The starting design was a nanobody of 123 residues, set against a largely helical face of a phosphohistidine phosphatase from Pseudomonadota. All structures and binding effects described here were predicted by computation, and none was measured in a laboratory.

The target sequence, possibly one domain of the full protein: MPTSLYFLRHATAQDRTLPMPDAERALTEKGLGQARAVARFCERQGLLPQRLLSSPLVRAVETATQFSHRLPDCPMPQIVDWLRLGTPTPEALAHLRDSIDADPATDSLWMVGHEPDLSDLISRLLGSPHPIVRIKKASLTCITVEPRSPQPGQLLWSVPCALMG

The starting binder: EVQLLESGGGEVQPGGSLRLSCAASGFTDIVYLASWYRQAPGKQREWVSTIIGSGTTDYAESVKGRFTISRDNAKNTLYLQMSSLRAEDTAVYYCARIYLEKYGGDPSPFTVWGQGTLVTVKP

Backbone model:
């Protein structure tokens, strides 16, 4: 049974040149609006998470939480350290496989993360050792994988926030 | 141990106002966001409002323009100013915070809920 993987890049956050720790950079008003737009898009399309994972960085947690409480019956995000900016891709892949295996009844998994980590992870899942996608802030990307197969996954779609209506 | 205590609930006439408070006590490190939820009799708990780390606020459509969320970080207190209250606002109101423990092993966020404070808007 294929597993659907949904990747949401955190929405627009405070400027990284501000004198503050990077992990504490929060969403802007624009970013909050983007999280709302993604949630509205998902609701209209019937895309409802059963499991939602997030990076522990403030901007990712805020994206995931704002997204989730605007969707009916969406679970609160589970924070996982391996989605943190800078996690090596082989480590992220191993944890992703463990997460899929931990609940074999669940056929989808949603993740909120960062660039360039998401591009690297998605590219590796699609069978490329090099980046072959670029993930925009607040974009949503869906791929399918066969968890017990050595075959690469397949990209189903990727939608930037501006096209979510 | 982080504990949340809501206060300020009570009985009001339609069109009236109340201000709810949620005082946090205990050790707190990084607070990602703070929210108000409510649960009317016989219904599921629903989201009311959130204030995020940057200070930006958001509201459910049913309360937008009537409720204002704010916080006082020095007092570690979250507020919900409610005005133009309606019968359908009758509910137990809960505050919730999500924070990440800075010390020790696996970073695990958790939601802390208060006990709730009852708001009754007379028919």
């Amino acid at each position: 049974m294929p597993t659907s993987l949904y990747f949401l890049r955190h929405a627009t956050a405070q400027d990284r040149t501000l004198p503050m720790p990077d992990a504490e950079r929060a969403l802007t008003e624009k970013g909050l609006g983007q999280a709302r737009a993604v949630a509205r898009f998902c609701e209209r399309q019937g895309l409802l998470p059963q499991r939602l994972l997030s990076s522990p960085l403030v901007r990712a947690v805020e994206t995931a939480t704002q997204f989730s409480h605007r969707l009916p019956d969406c679970p609160m995000p589970q924070i996982v350290d391996w989605l943190r900016l800078g996690t090596p891709t082989p480590e992220a892949l191993a944890h992703l496989r463990d997460s899929i295996d931990a609940d074999p009844a669940t056929d989808s998994l949603w993740m909120v993360g960062h660039e360039p980590d998401l591009s690297d992870l998605i590219s590796r899942l699609l069978g490329s050792p090099h980046p072959i996608v670029r993930i925009k802030k607040a974009s949503l990307t869906c791929i399918t994988v066969e968890p017990r197969s050595p075959q690469p996954g397949q990209l189903l779609w990727s939608v930037p926030c501006a096209l979510m209506g | 141990e982080v504990q949340l205590l809501e206060s300020g609930g009570g009985e009001v006439q339609p069109g009236g106002s109340l201000r709810l408070s949620c005082a946090a006590s205990g050790f707190t490190d990084i607070v990602y966001l703070a929210s108000w939820y409510r649960q009317a009799p016989g219904k599921q708990r629903e989201w009311v409002s959130t204030i995020i780390g940057s200070g930006t606020t958001d509201y459910a459509e049913s309360v937008k323009g009537r409720f204002t969320i704010s916080r006082d970080n020095a007092k570690n207190t979250l507020y919900l100013q409610m005005s133009s209250l309606r019968a359908e606002d009758t509910a137990v109101y809960y505050c919730a915070r999500i924070y990440l423990e800075k010390y020790g092993g696996d970073p695990s966020p958790f939601t802390v809920w208060g006990q709730g404070t009852l708001v009754t808007v007379k028919p």

Much of the contact came from the binder's CDR2 loop. Its I52 and T56 lay against the target's L27, E29, L32 and E62, while G53 and S54 supplied hydrogen bonds and D58 formed salt bridges with target R36 and R70. From the framework, W47 met target H69 and R70. CDR1 rested on target V58, E62 and T65, and CDR3 reached target T65, I79 and D81. Each variant was built on the best design so far, the incumbent, and compared with it.

Given Y59->D, the model expected greatly improved binding. In CDR2, the tyrosine had only grazed target R70, whereas the aspartate made a backbone hydrogen bond to it. Binder E61 gained a salt bridge with the same arginine, and binder Y37 and T50 engaged target H69 and Q66. Extra negative charge plausibly suited this basic patch. The variant became the incumbent.

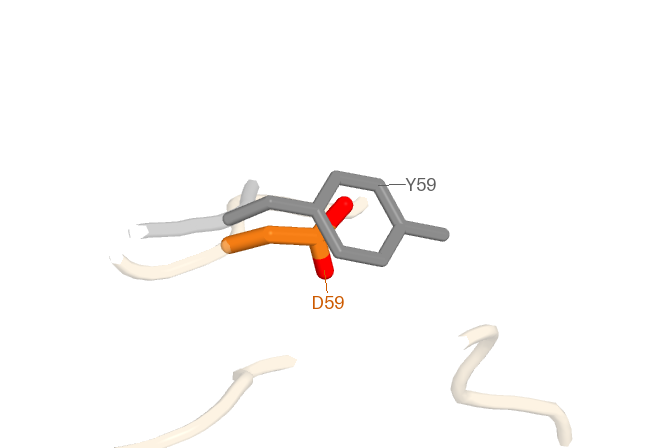
The binder's Y59->D edit, with the old side chain gray and the new one orange; target residues, blue in close-ups, are too distant to appear here. Throughout, dashed lines are the polar contacts of just the one model drawn; some don't hold up in repeat predictions, and the text doesn't count them.

Once G53->A + D59->Y was applied, the binder was predicted to hold the target far more loosely. Alanine kept glycine's backbone hydrogen bond to target E62, but position 59 lost its bond to target R70, and binder E61 lost its salt bridge. The returning tyrosine was the likelier cause, although the alanine was not tested alone. Neither edit was kept.

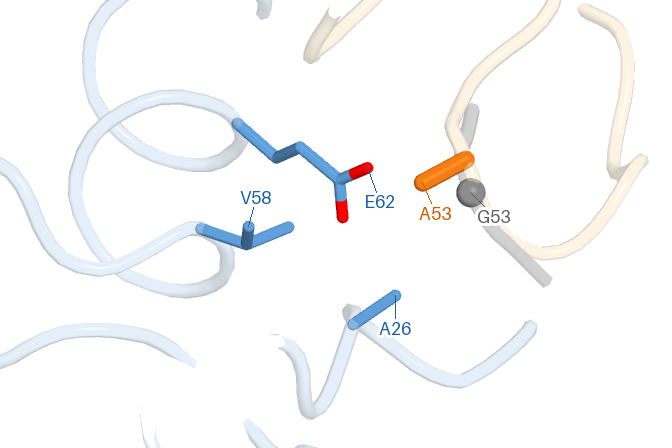
The G53->A edit beside target A26, V58 and E62.

Assessed for binding, G53->S + T56->I was predicted to be stronger than the incumbent. Serine preserved the backbone bond to target E62 and added another through its hydroxyl. Isoleucine retained threonine's contacts with target E29 and L32 and also reached T28. Either gain could have outweighed the losses, which included the bond from binder S54 to the backbone of target L27. Both CDR2 edits were carried forward.

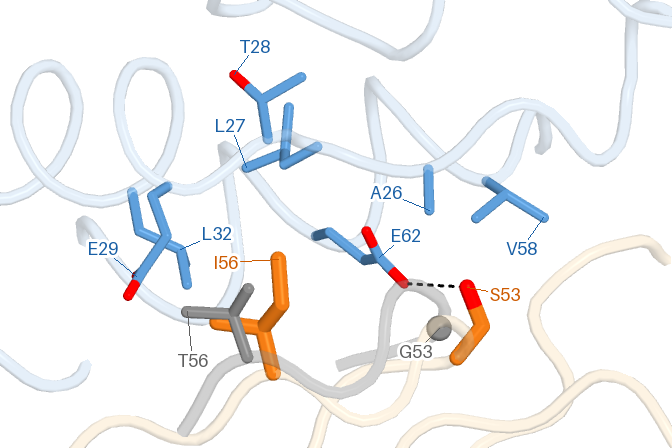
T56->I and G53->S among target residues including T28, E29, L32 and E62.

By prediction, T50->Y + E101->D made binding much weaker. Tyrosine kept the hydrogen bond to target Q66 and added contact with H69, while neither acid at CDR3 position 101 touched the target steadily. However, binder E61 lost its salt bridge to target R70, and binder K64 came close to that arginine. Trading attraction for repulsion may explain the drop, and the incumbent stayed.

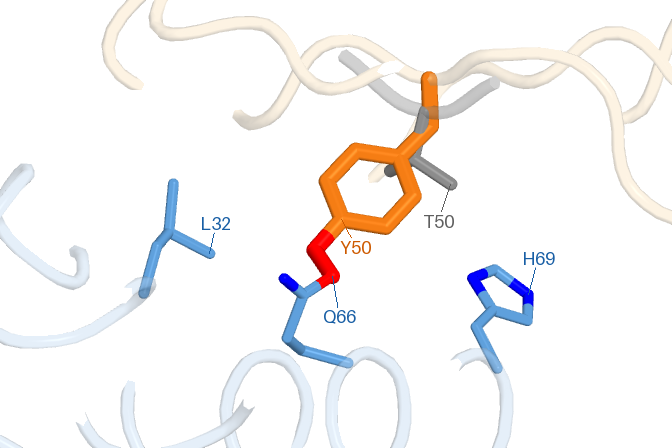
The T50->Y edit with target L32, Q66 and H69.

Given P107->V + S108->W, the model expected essentially unaltered binding. In CDR3, proline had only brushed target D81, and serine had no steady partner. Valine now met target A23 and made a backbone hydrogen bond to R84, while tryptophan spread across target P56, I79, V80 and D81. The contacts did not explain why so much extra surface brought no clear benefit. The edits were left behind.

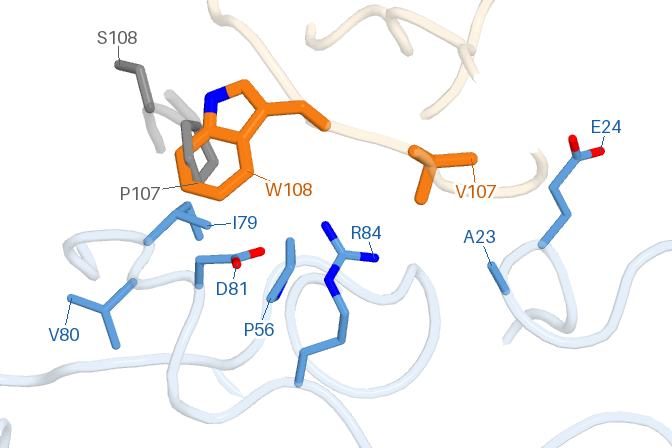
P107->V and S108->W near target A23, P56, I79, V80, D81 and R84, with the old binder laid onto the new pose.

With D58->Q + L100->I in place, the modelled binding was far looser. The aspartate had paired with target R36 and R70 and bonded to Q66, and the CDR3 leucine had covered target V58 and V61. The variant could not be placed reliably on the target, so its contacts were unknown. Loss of the negative charge was a reasonable suspect, and both edits were dropped.

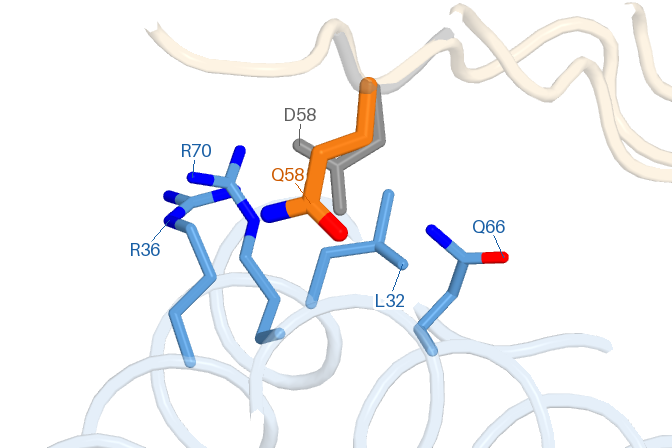
D58->Q with target L32, R36, Q66 and R70, the variant laid onto the earlier design's pose.

When D58->M + I98->V was assessed, its computed binding fell far below the incumbent's. Methionine could not replace the aspartate's salt bridges, and valine shortened a CDR3 side chain that had touched target V61. Again the binding geometry was too uncertain to read. The shared loss of binder D58 pointed toward that position without isolating it, and the incumbent stood.

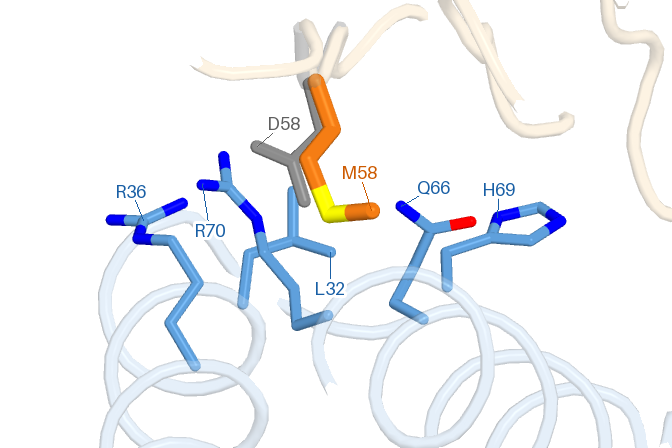
D58->M near target R36, Q66, H69 and R70, the variant laid onto the earlier design's pose.

The prediction for S35->G + S108->G was weaker binding. Binder S35, in CDR1, had only skimmed target H69, and neither S108 nor the new glycines had a steady partner. Elsewhere, binder T50 lost its hydrogen bond to target Q66. Glycine's flexibility may have loosened the binder's own structure, an indirect effect the contacts could not confirm. The pair was set aside.

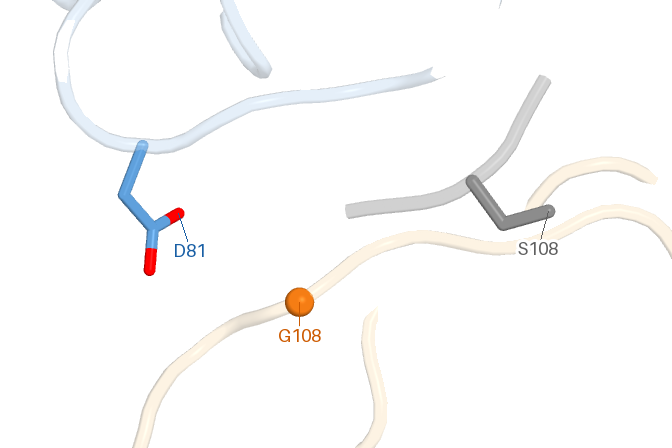
S108->G near target D81, with the old binder laid onto the new pose.

Given D59->Y alone, the model expected diminished binding. This time the backbone hydrogen bond to target R70 survived, so the contacts did not account for the difference. The result suggested that aspartate offered something beyond that bond, perhaps a longer-range attraction to the target's arginines. The binder kept D59.

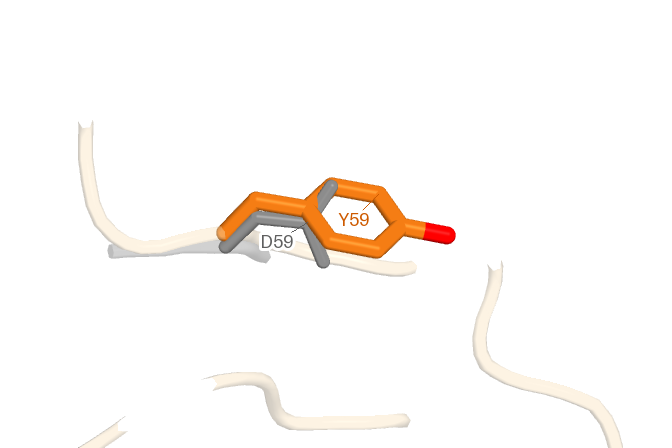
The D59->Y edit, with no target residue close enough to be drawn.

Once S54->L + I56->R was introduced, the predicted hold on the target was far looser. Leucine settled against target A26, which serine had only grazed. Arginine exchanged isoleucine's packing for a salt bridge to target E29 and a hydrogen bond to the L27 backbone. But the binder shifted, separating its T50 from target Q66 and its I52 from target L27. Attractive local contacts seemed to come at the expense of the wider fit, and neither edit was retained.

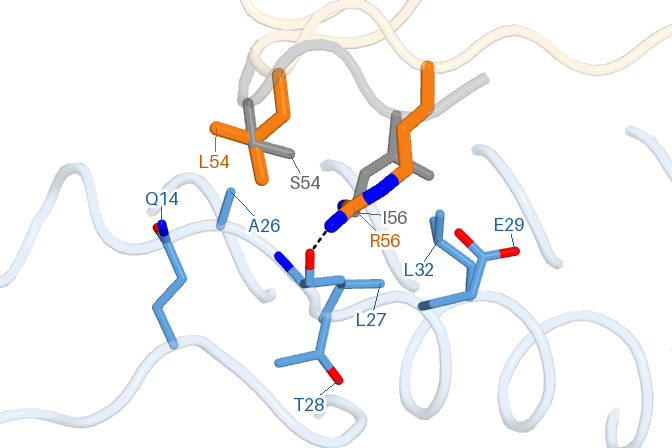
I56->R and S54->L with target Q14, A26, L27, T28, E29 and L32.

Assessed against the target, I52->Y + L100->F was predicted to bind more strongly than the incumbent. Tyrosine gave up isoleucine's contact with target L27 but kept L32 and E62, extended to T65 and Q66, and hydrogen-bonded to Q66 as binder T50 let go of it. Phenylalanine covered target V58 and V61, as leucine had, and framework W113 gained contact with target M76. A ring with a polar tip plausibly suited the mixed surface facing position 52, though the credit could not be divided. Both edits joined the incumbent.

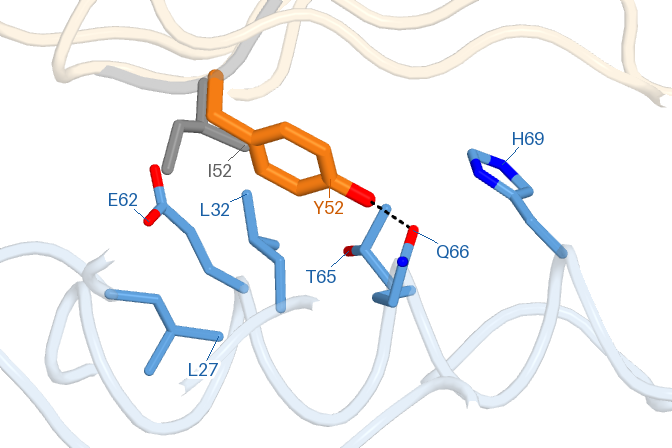
The I52->Y edit among target L27, L32, E62, T65, Q66 and H69.

According to the model, Y52->S + D58->N made binding much weaker. Serine scarcely reached target L32 and E62. Asparagine kept the hydrogen bond to target Q66 and touched R36, but formed no salt bridges, and binder W47, D59 and E61 all lost interactions with target R70. Lost bulk and lost charge could both have contributed. The variant was discarded.

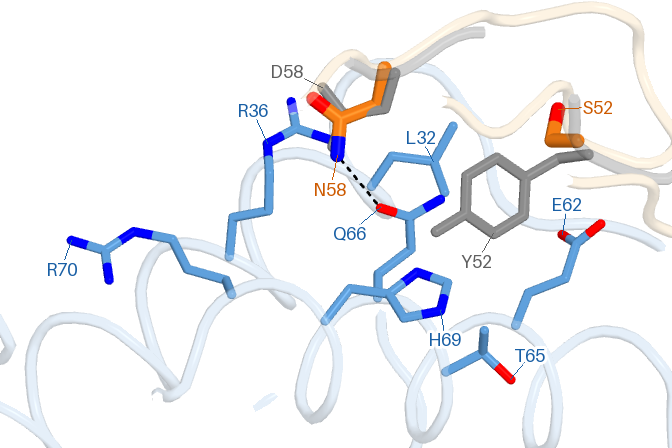
Y52->S and D58->N with target residues including L32, R36, E62, Q66 and R70.

Given D58->N + P109->L, the expected binding was greatly diminished. Asparagine again held target Q66 without the salt bridges. In CDR3, proline had rested on target P56 and I79, whereas leucine only brushed I79. The binder also shifted, losing framework packing against target H69 and R70. Either edit might have driven the change, and neither was carried forward.

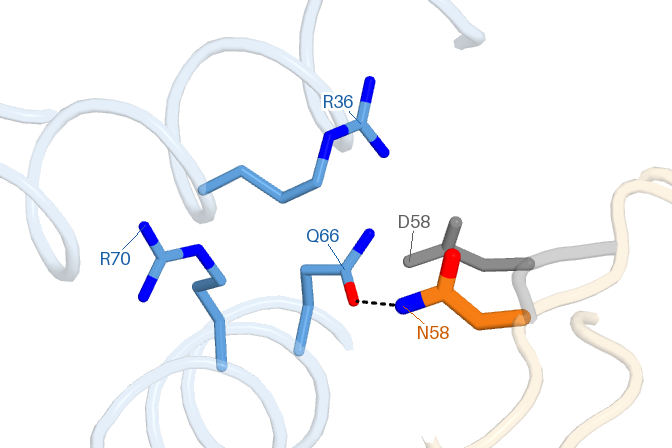
The D58->N edit facing target R36, Q66 and R70.

With Y52->D + D59->N in place, the binder was predicted to bind far more loosely. Aspartate replaced the tyrosine's broad contact with a negative charge beside target E62, a likely repulsion. Asparagine lost the backbone bond to target R70, and the salt bridge from binder E61 went too. In effect, an acid had moved from a basic neighborhood to an acidic one, which suggested that placement mattered more than net charge. The incumbent remained.

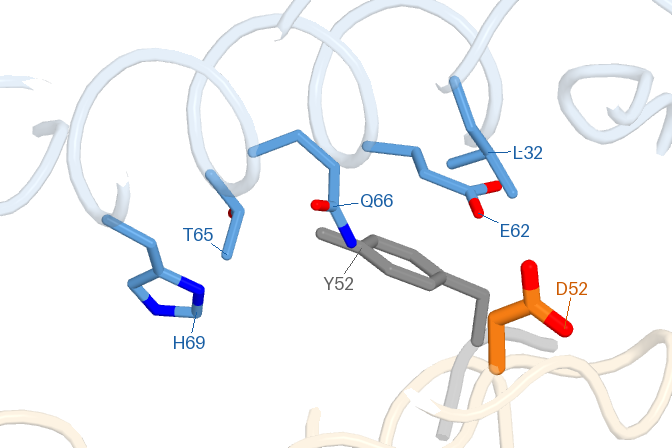
The Y52->D edit beside target L32, E62, T65, Q66 and H69.

When S53->F + I98->R was assessed, its computed binding was weaker than the incumbent's. Phenylalanine reached target E24, A26 and V58 and kept the backbone bond to E62, but sacrificed serine's side-chain bond. Arginine retained contact with target V61 and added I79, bringing a charge near nonpolar residues. Either cost might have outweighed the added packing, and the pair was dropped.

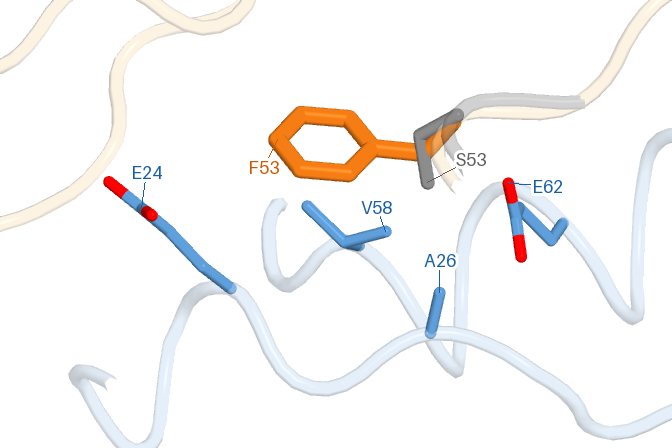
The S53->F edit with target E24, A26, V58 and E62.

On its own, P109->L was predicted to make binding much weaker. Leucine still touched target P56 but traded I79 for V61. Farther away, binder Y52 lost target T65 and binder I56 lost target T28, while CDR1 rearranged its contacts. Proline's compact, rigid ring may have held CDR3 in a shape that let the other loops sit well. The proline stayed.

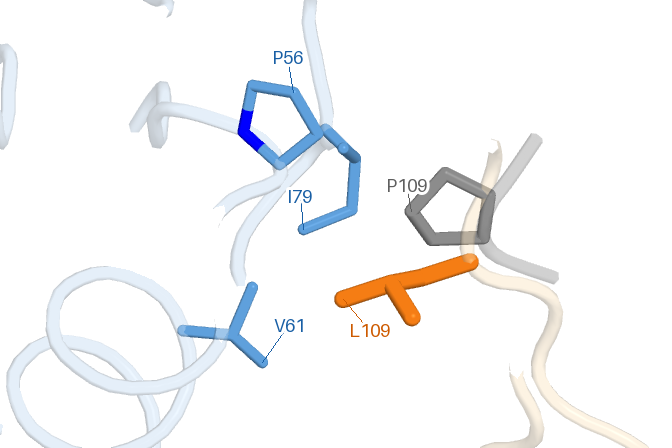
The P109->L edit beside target P56, V61 and I79.

Given Y52->N + F100->M, the model expected sharply diminished binding. Asparagine hydrogen-bonded to target E62 and the L27 backbone but gave up the tyrosine's contacts with L32, T65 and Q66. Methionine only skimmed target P56 and V58, and binder S53 lost its backbone bond to target E62. The new polar contacts apparently could not repay these losses, so the incumbent was unchanged.

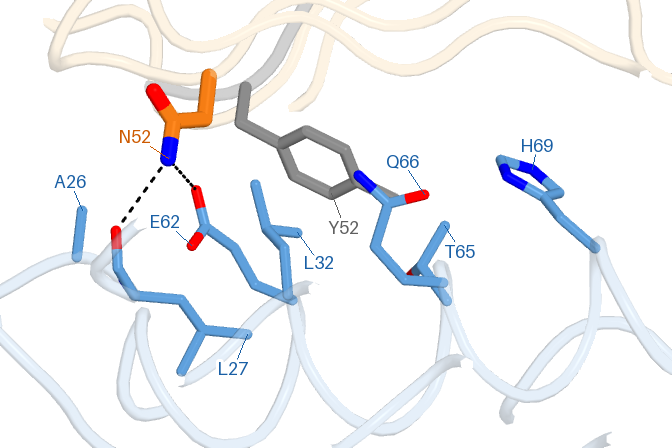
The Y52->N edit among target residues including L27, L32, E62, T65 and Q66.

Once D58->H + F100->Y was applied, the modelled binding was far looser. Histidine touched target R36 and bonded to Q66, but the salt bridges disappeared. Tyrosine left target V58 and V61 and merely grazed P56, perhaps because its hydroxyl was poorly suited to the nonpolar patch. The two effects could not be separated, and neither edit was kept.

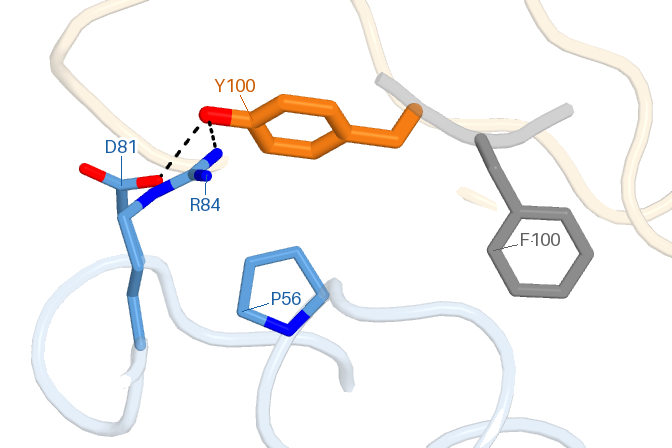
F100->Y near target P56, D81 and R84, with the old binder laid onto the new pose.

The best design overall carried I52->Y + G53->S + T56->I + Y59->D + L100->F. It was predicted to bind far better than the start, and its interface was modelled with confidence.

Its sequence: EVQLLESGGGEVQPGGSLRLSCAASGFTDIVYLASWYRQAPGKQREWVSTIYSSGITDDAESVKGRFTISRDNAKNTLYLQMSSLRAEDTAVYYCARIYFEKYGGDPSPFTVWGQGTLVTVKP

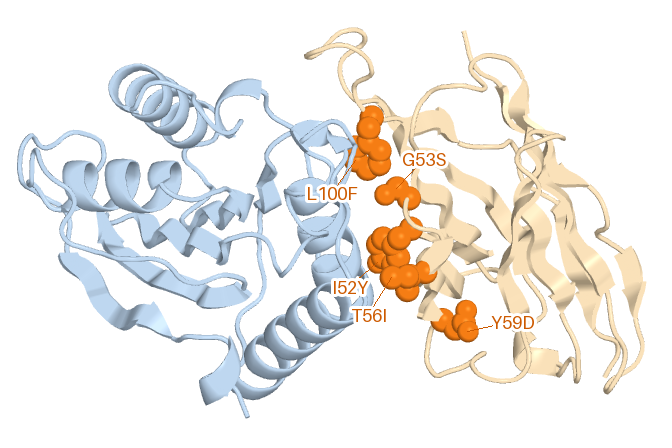
The whole final complex, with the target pale blue, the binder pale orange and the side chains that differ from the start shown as orange spheres.

Taken together, the predictions favored an acidic cluster at binder positions 58, 59 and 61, facing target R70 and, for D58, also R36. Every replacement of D58 fared far worse, although each came with a second edit, while the preference for aspartate over tyrosine at 59 was seen in isolation. Elsewhere in CDR2, the favored combination was tyrosine at 52 to span target L32, E62, T65 and Q66, a small hydrogen-bond donor at 53 for target E62, and isoleucine at 56 against target T28, E29 and L32.

Around that core, the best model placed binder Y37, W47 and a compact T50 against target H69. Nonpolar I98 and F100 met the patch at target V58 and V61, and proline at binder position 109 rested on target P56 and I79. The predictions argued against neutralizing the acidic cluster or exchanging that proline for leucine. With the caution due to paired edits, they also disfavored a small or acidic residue at binder position 52, a bulky one at 50 or 53, and arginine at 56 or 98. Added contacts were favored only when the existing charge pairs and overall fit survived, and even then they did not guarantee a gain.